Designing a minibinder against a Campylobacterales peptidase M15C domain-containing protein

The binder covers an exposed strand on the target and the helix beside it. The strand offers backbone hydrogen bonds and a mix of basic and hydrophobic side chains, while the helix sets acidic residues around a small nonpolar patch.

Target sequence: MIERKSWHQGCPVELENLRYIRLKHHNFYRSEKMGEIIVHKDVADEVVEIFRELYEIRYPIRQMRLISDFLGSDWQSIEADNTSAFNCRKTSTKTGKWSQHAFGKAIDINPIENPFVFKTGRIAHIESYKYKKRIHKNNSFTDRSMLLKEDEVVQIFEKYGWKWGGDFTQYKDYQHFSK

Starting binder, 69 residues: MKKKIKPAKLVIEVIFDGKNNNIEVRLSLIDEDGRVVASDTFTYSPSDRRSLRRFFRRSERRFLRLLRR

Predicted structure:
């Protein structure tokens, strides 16, 4: 059985314009882990700095692994609460529209704690419903991983010119940052 | 006969030591066999973000020259 890679012929970004980044992050278990992400070369330097600042403020990330570790499946990556970036995929087979992640300039952070919320209020992953209300209640790792507008994490991304999906009006994508 | 280098990826490895002023970054060109064919290292402080961008640009140009040989 051949596993699907995150990049393939026909992607909107050429392979030579991608950068594989290894850096450490705090996890949900009081330890540090080496994380991996792939981004476009044009944002690689600021992505290094963004994640350095997240590390310095001790923002917890459950895991950060390449989408290929999840067979290229966005669903499985979200289900595992995986922080991810590059993924050569379309948002809908009906429209054929490329995901912003297919350009290497979008990052999803702790997706279970930061769900996509449809305009109707529906959330696809059941485990995310307890995070629908966007309020910090305590100091647990899962609570601290929630991204709220006033949080330093969101401000760090915005300082580098990234837009936060929590500011969308037709739906909310709390995990999503794009440039 | 020289073996033609077939690059597969550019890897950025970042080491945050215990002090905010000391970030080590290694940029490595890796071929299809997983072999490091070129590498460059830069140490900087957080205030030098533009220096990191210049490091990447210079190192990538140097690597491209190696590939054209």
């Amino acid at each position: 059985m051949i596993e699907r890679k995150s990049w393939h012929q026909g992607c909107p970004v050429e392979l030579e314009n991608l950068r594989y980044i290894r850096l450490k992050h705090h996890n949900f278990y009081r330890s540090e882990k080496m994380g991996e992400i792939i981004v476009h070369k044009d944002v690689a330097d600021e992505v290094v700095e963004i994640f350095r600042e997240l590390y310095e403020i001790r923002y917890p990330i459950r895991q950060m692994r390449l989408i290929s570790d999840f067979l290229g499946s966005d669903w499985q990556s979200i289900e595992a609460d995986n922080t991810s970036a590059f993924n050569c995929r379309k948002t809908s087979t009906k429209t054929g529209k490329w995901s912003q992640h297919a350009f290497g300039k979008a990052i999803d952070i702790n997706p279970i704690e930061n769900p996509f919320v449809f305009k109707t209020g529906r959330i696809a992953h059941i485990e995310s419903y307890k995070y629908k209300k966007r309020i910090h209640k305590n100091n647990s790792f899962t609570d601290r991983s929630m991204l709220l507008k006033e949080d330093e994490v969101v401000q760090i991304f915005e300082k580098y010119g990234w837009k936060w999906g929590g500011d969308f009006t037709q739906y909310k994508d709390y995990q999503h940052f794009s440039k | 006969m020289k073996k033609k280098i077939k690059p597969a990826k550019l890897v950025i490895e970042v080491i945050f030591d215990g002090k905010n002023n000391n970030i080590e970054v290694r940029l490595s060109l890796i071929d299809e066999d997983g072999r490091v064919v070129a590498s460059d290292t830069f140490t900087y402080s957080p205030s030098d973000r533009r220096s990191l961008r210049r490091f990447f640009r210079r190192s990538e140009r140097r690597f491209l020259r190696l590939l054209r040989r």

The binder's first strand pairs with the target's strand at Tyr20 and Arg22, and its helix lies against the target's Ala44, Asp45, Val48 and Glu49. All structures and binding effects here come from calculation, not experiment. Substitutions are always in the binder, and each mutant is built from and compared with the reference, the best design so far.

1. What does V11T do in the binder's first strand? Prediction: it is damaging. Val11 only grazes the target's Tyr20 and threonine sits more closely against it, but the binder's Phe16 loses contact with the target's Leu23. A hydroxyl replacing a methyl may suit this strand less well, though the contacts give no clear cause.

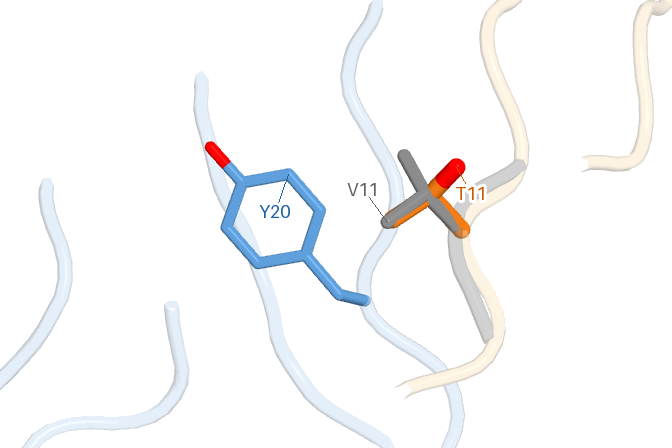
V11T beside the target's Tyr20, with the old side chain in gray, the new one in orange and target residues in blue. Here and below, any dashes link polar atoms that lie close in one sampled model; the text goes by what most predictions agree on, which may be fewer bonds.

2. How do L10Y, I12E and E13Y fare together? Prediction: a large loss. In the reference, these strand residues cover the target's Arg19, Ile21 and Arg22 and hydrogen-bond to its backbone. The mutant cannot be placed reliably on the target. A charge beside the target's Ile21 is a plausible problem, but no substitution is isolated.

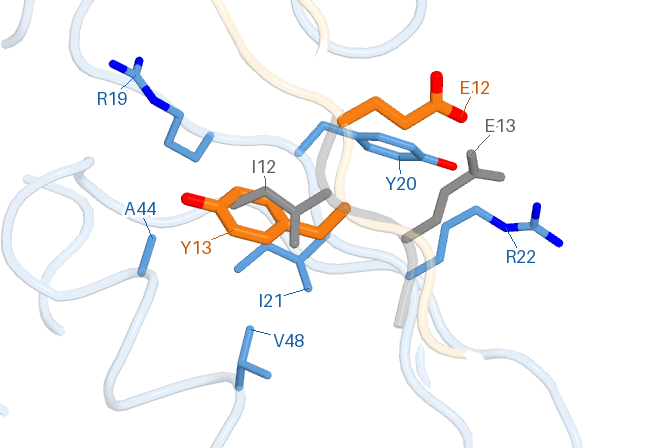
I12E and E13Y with the target's Arg19 to Arg22, Ala44 and Val48.

3. What happens with V11S? Prediction: a loss. Like threonine, serine makes closer contact with the target's Tyr20 than valine does. Since both polar replacements fare worse, valine's hydrophobicity and liking for strands may matter more than that contact.

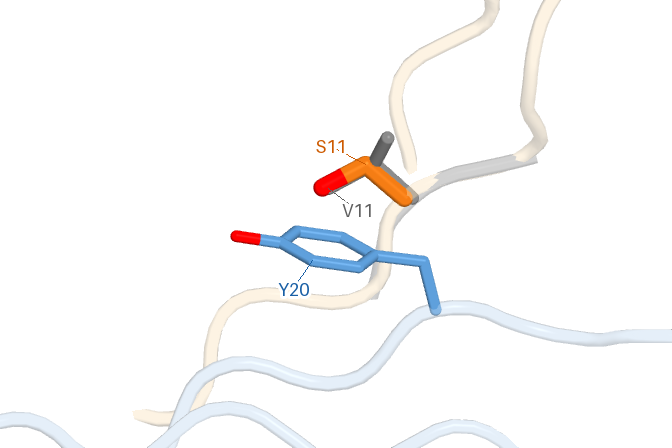
V11S next to the target's Tyr20.

4. What is the effect of F56L in the binder's helix? Prediction: it is tolerated, with no clear gain, so the reference stays. Phenylalanine rests against the target's Ala44 and Asp45, while leucine reaches only Asp45. A smaller hydrophobic side chain appears sufficient here.

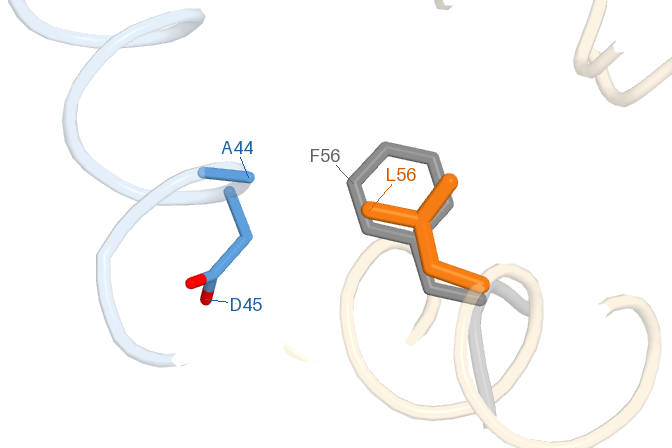
F56L near the target's Ala44 and Asp45.

5. What comes of combining I12W, F16M and E60Y? Prediction: the set is severely damaging, and the binding arrangement becomes uncertain. It puts a bulky ring against the target's strand, removes the loop aromatic that touches the target's Leu23, Lys24, Phe51, Arg52 and Tyr55, and gives up the charge paired with its Arg19. Any of these could contribute.

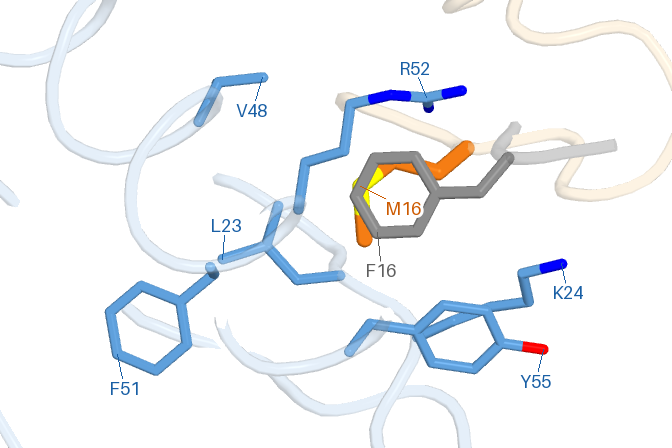
F16M among the target's Leu23, Lys24, Val48, Phe51, Arg52 and Tyr55.

6. How does L10F affect the first strand? Prediction: it is advantageous, and this mutant becomes the reference. Phenylalanine keeps leucine's contact with the target's Arg19 and its backbone hydrogen bond to Tyr20, and also reaches Glu16. The broad ring probably covers the nonpolar stems of these charged side chains better. The gain comes even though the binder's Glu13 loses its salt bridge to the target's Arg22.

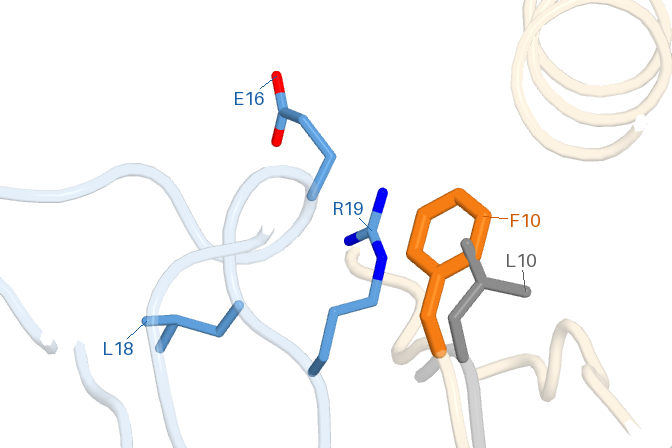
L10F with the target's Glu16, Leu18 and Arg19.

7. What follows from I12M, F16M and R53M? Prediction: a large loss, with no dependable model of the complex. Flexible methionines replace a branched strand residue, the loop aromatic and an arginine paired with the target's Asp45 and Glu46. Both shape and charge complementarity may suffer, but their shares cannot be separated.

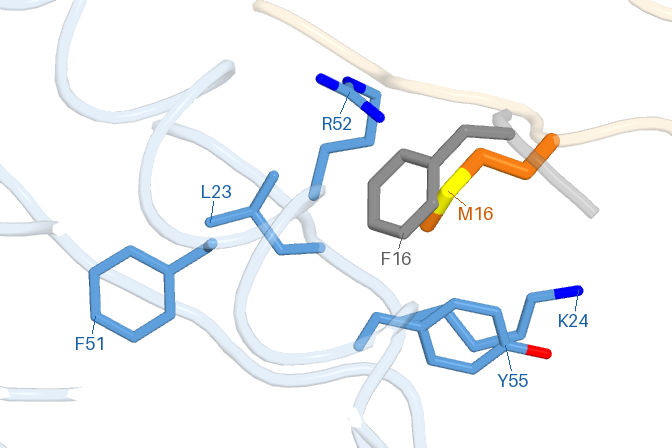
F16M with the target's Leu23, Lys24, Phe51, Arg52 and Tyr55.

8. What does L52A do in the binder's helix? Prediction: it is severely damaging. Leucine lies against the target's Asp45 and Val48, whereas alanine makes no lasting contact. The binder's Arg53 and Phe56 also lose some of their hold on the target's helix, and a restored salt bridge from the binder's Glu13 does not compensate. Leucine probably fills the space between the helices and steadies its neighbours.

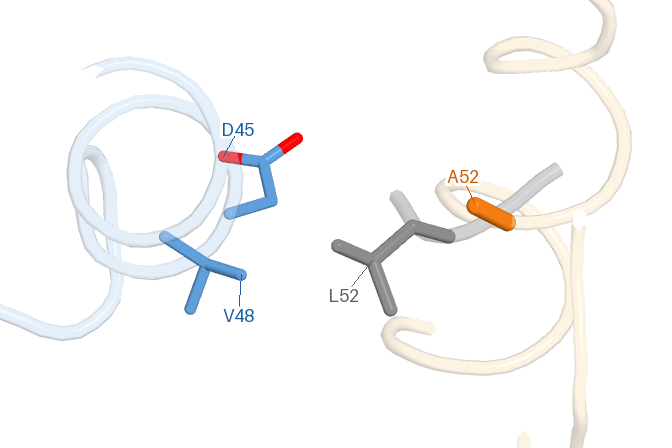
L52A opposite the target's Asp45 and Val48.

9. How does the binder respond to P7G, E13D and L27M? Prediction: a gain, and all three are carried into the new reference. Asp13 forms a salt bridge with the target's Arg22, which Glu13 only lay against. Met27, on the second strand, reaches the target's Arg19, where leucine had no stable contact. Gly7, like proline, only brushes the target's Leu15. The binder's Glu60 also engages the target's Lys41, while its Arg53 loses the target's Glu46. Better engagement of the basic residues may explain the gain, but the credit belongs to the set.

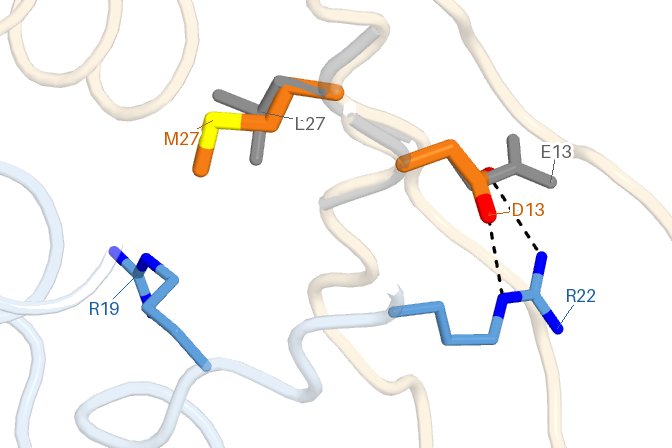
E13D and L27M with the target's Arg19 and Arg22.

10. What do D17Y, G18K and L52H produce? Prediction: a large loss. The loop positions 17 and 18 have little target contact before or after. His52 touches the target's Glu49 in place of Asp45 and Val48, and the binder's Lys9, Phe10 and Met27 each lose a contact. Losing leucine's hydrophobic fit would agree with L52A, although the loop substitutions may also matter.

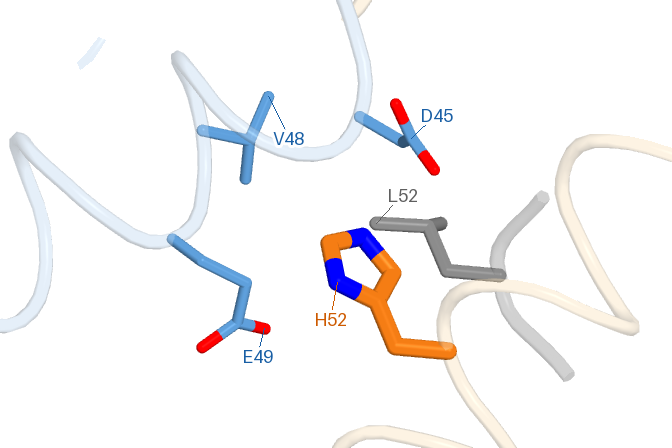
L52H near the target's Asp45, Val48 and Glu49.

11. What does F10L do in the current reference? Prediction: it is strongly damaging. Leucine still touches the target's Arg19 but lacks the Glu16 contact and the backbone hydrogen bond to Tyr20. The binder's Lys9, Met27 and Glu60 lose packing too. With L10F, this suggests that the ring seats this whole end of the interface.

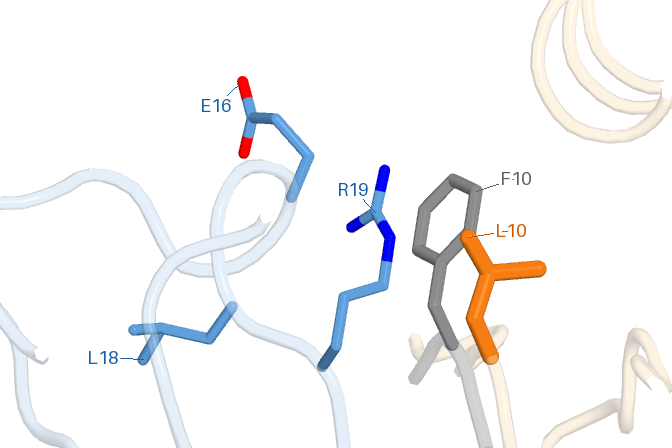
F10L with the target's Glu16, Leu18 and Arg19.

12. How do K9L, G18P and F56L fare? Prediction: they are tolerated, but not kept. Lys9 lies against the target's Tyr20, while Leu9 only skims its Leu15. Pro18 stays at the fringe, and Leu56 again misses the target's Ala44. The binder's Phe16 gains contact with the target's Phe51 but loses its hydrogen bond to Lys24. These positions seem permissive, though opposing effects could cancel.

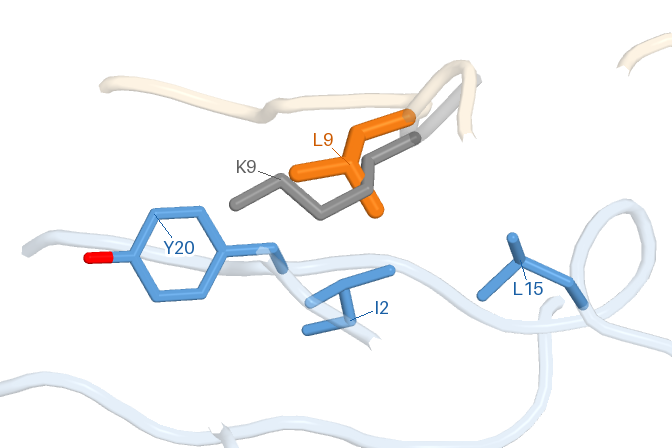
K9L among the target's Ile2, Leu15 and Tyr20.

13. What is the effect of E60Q in the binder's helix? Prediction: no clear change, and the reference stands. Glutamate forms salt bridges with the target's Arg19 and Lys41, while neutral glutamine hydrogen-bonds to Arg19 alone. A polar partner appears to be enough, perhaps because water weakens exposed charge pairs.

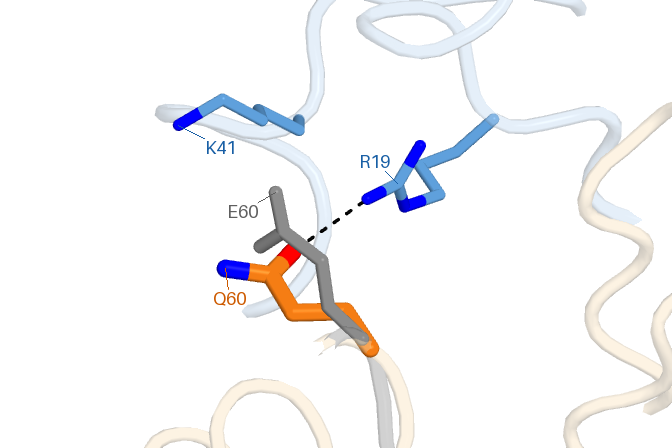
E60Q with the target's Arg19 and Lys41.

14. What happens when F10L, D13E and M27L are combined? Prediction: a large loss. Leu10 misses the target's Glu16 and Leu27 leaves its Arg19, although Glu13 keeps the salt bridge to Arg22. F10L alone is comparably damaging, so this says little about the other two substitutions.

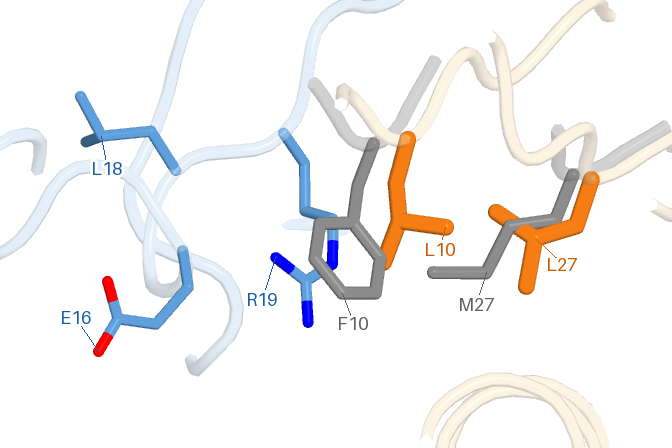
F10L and M27L near the target's Glu16, Leu18 and Arg19.

15. What comes of F10N, E32Q and E60L? Prediction: they are severely damaging, leaving the binder's placement unresolved. Small, polar asparagine replaces the ring over the target's Glu16 and Arg19, and leucine cannot make glutamate's salt bridges. The binder's loop residue Glu32 has no persistent target contact to lose. The missing ring is a likely contributor, though it is not tested alone here.

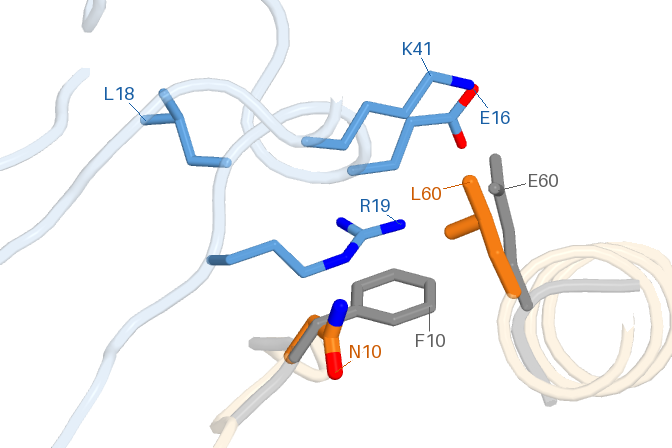
F10N and E60L, overlaid on the reference's pose, with the target's Glu16, Leu18, Arg19 and Lys41.

16. How do I12M, F16D and E60L fare together? Prediction: a large loss, and no trustworthy binding arrangement emerges. Aspartate puts a charge where the ring meets the target's Leu23 and Tyr55, while the binder's contacts around the target's Arg19 are also altered. Every mutant that replaces Phe16 also replaces Ile12, so the ring's own importance remains an inference.

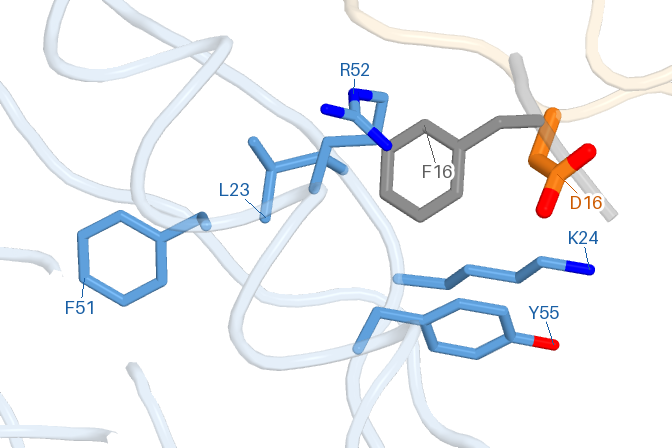
F16D, overlaid on the reference's pose, with the target's Leu23, Lys24, Phe51, Arg52 and Tyr55.

17. What does I12S do by itself? Prediction: it is strongly damaging. Serine keeps the backbone hydrogen bonds to the target's Tyr20 and Arg22 and still touches Ile21, but no longer reaches Arg19. The binder's Lys9 also leaves the target's Tyr20. Strand pairing seems insufficient without hydrophobic bulk at this position.

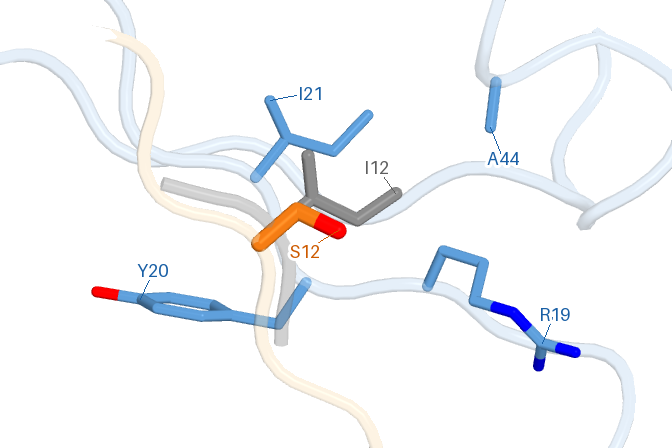
I12S with the target's Arg19, Tyr20, Ile21 and Ala44.

18. And what of I12L? Prediction: it is tolerated, and the reference is unchanged. Leucine retains isoleucine's backbone bonds and its contacts with the target's Arg19 and Ile21, though the binder's Val14, Phe16 and Met27 each give up a contact. Beside I12S, this suggests that size and hydrophobicity matter more than exact branching.

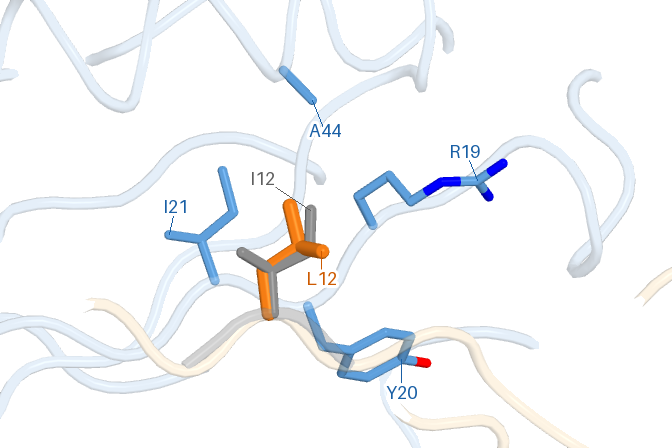
I12L with the target's Arg19, Tyr20, Ile21 and Ala44.

The best design overall is mutant 9, which carries P7G, L10F, E13D and L27M. It shows a large predicted gain over the start, and its interface is modelled with confidence.

Final binder: MKKKIKGAKFVIDVIFDGKNNNIEVRMSLIDEDGRVVASDTFTYSPSDRRSLRRFFRRSERRFLRLLRR

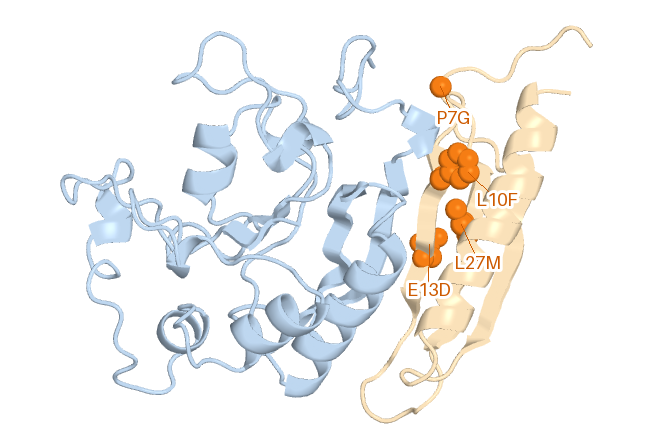
The final complex, with the target in pale blue, the binder in pale orange and side chains that differ from the start as orange spheres.

For this target, the predictions favor a binder strand paired with the target's Tyr20 and Arg22 and backed by well-fitted hydrophobic side chains. The clearest preferences are phenylalanine at binder position 10, over the target's Glu16 and Arg19; isoleucine or leucine at 12, against its Arg19 and Ile21; and leucine at 52, against its Asp45 and Val48. Valine is preferred at 11. The binder's Phe16 is worth keeping beside the target's Leu23 and Tyr55, and Asp13 and Met27 appear to suit the target's arginines, though these are tested only in combinations.

There is more freedom at binder position 56, which accepts phenylalanine or leucine, and at 60, which accepts glutamate or glutamine. The predictions argue against shrinking the side chains at 10, 12 or 52, placing serine or threonine at 11, and replacing several of the main interface residues at once.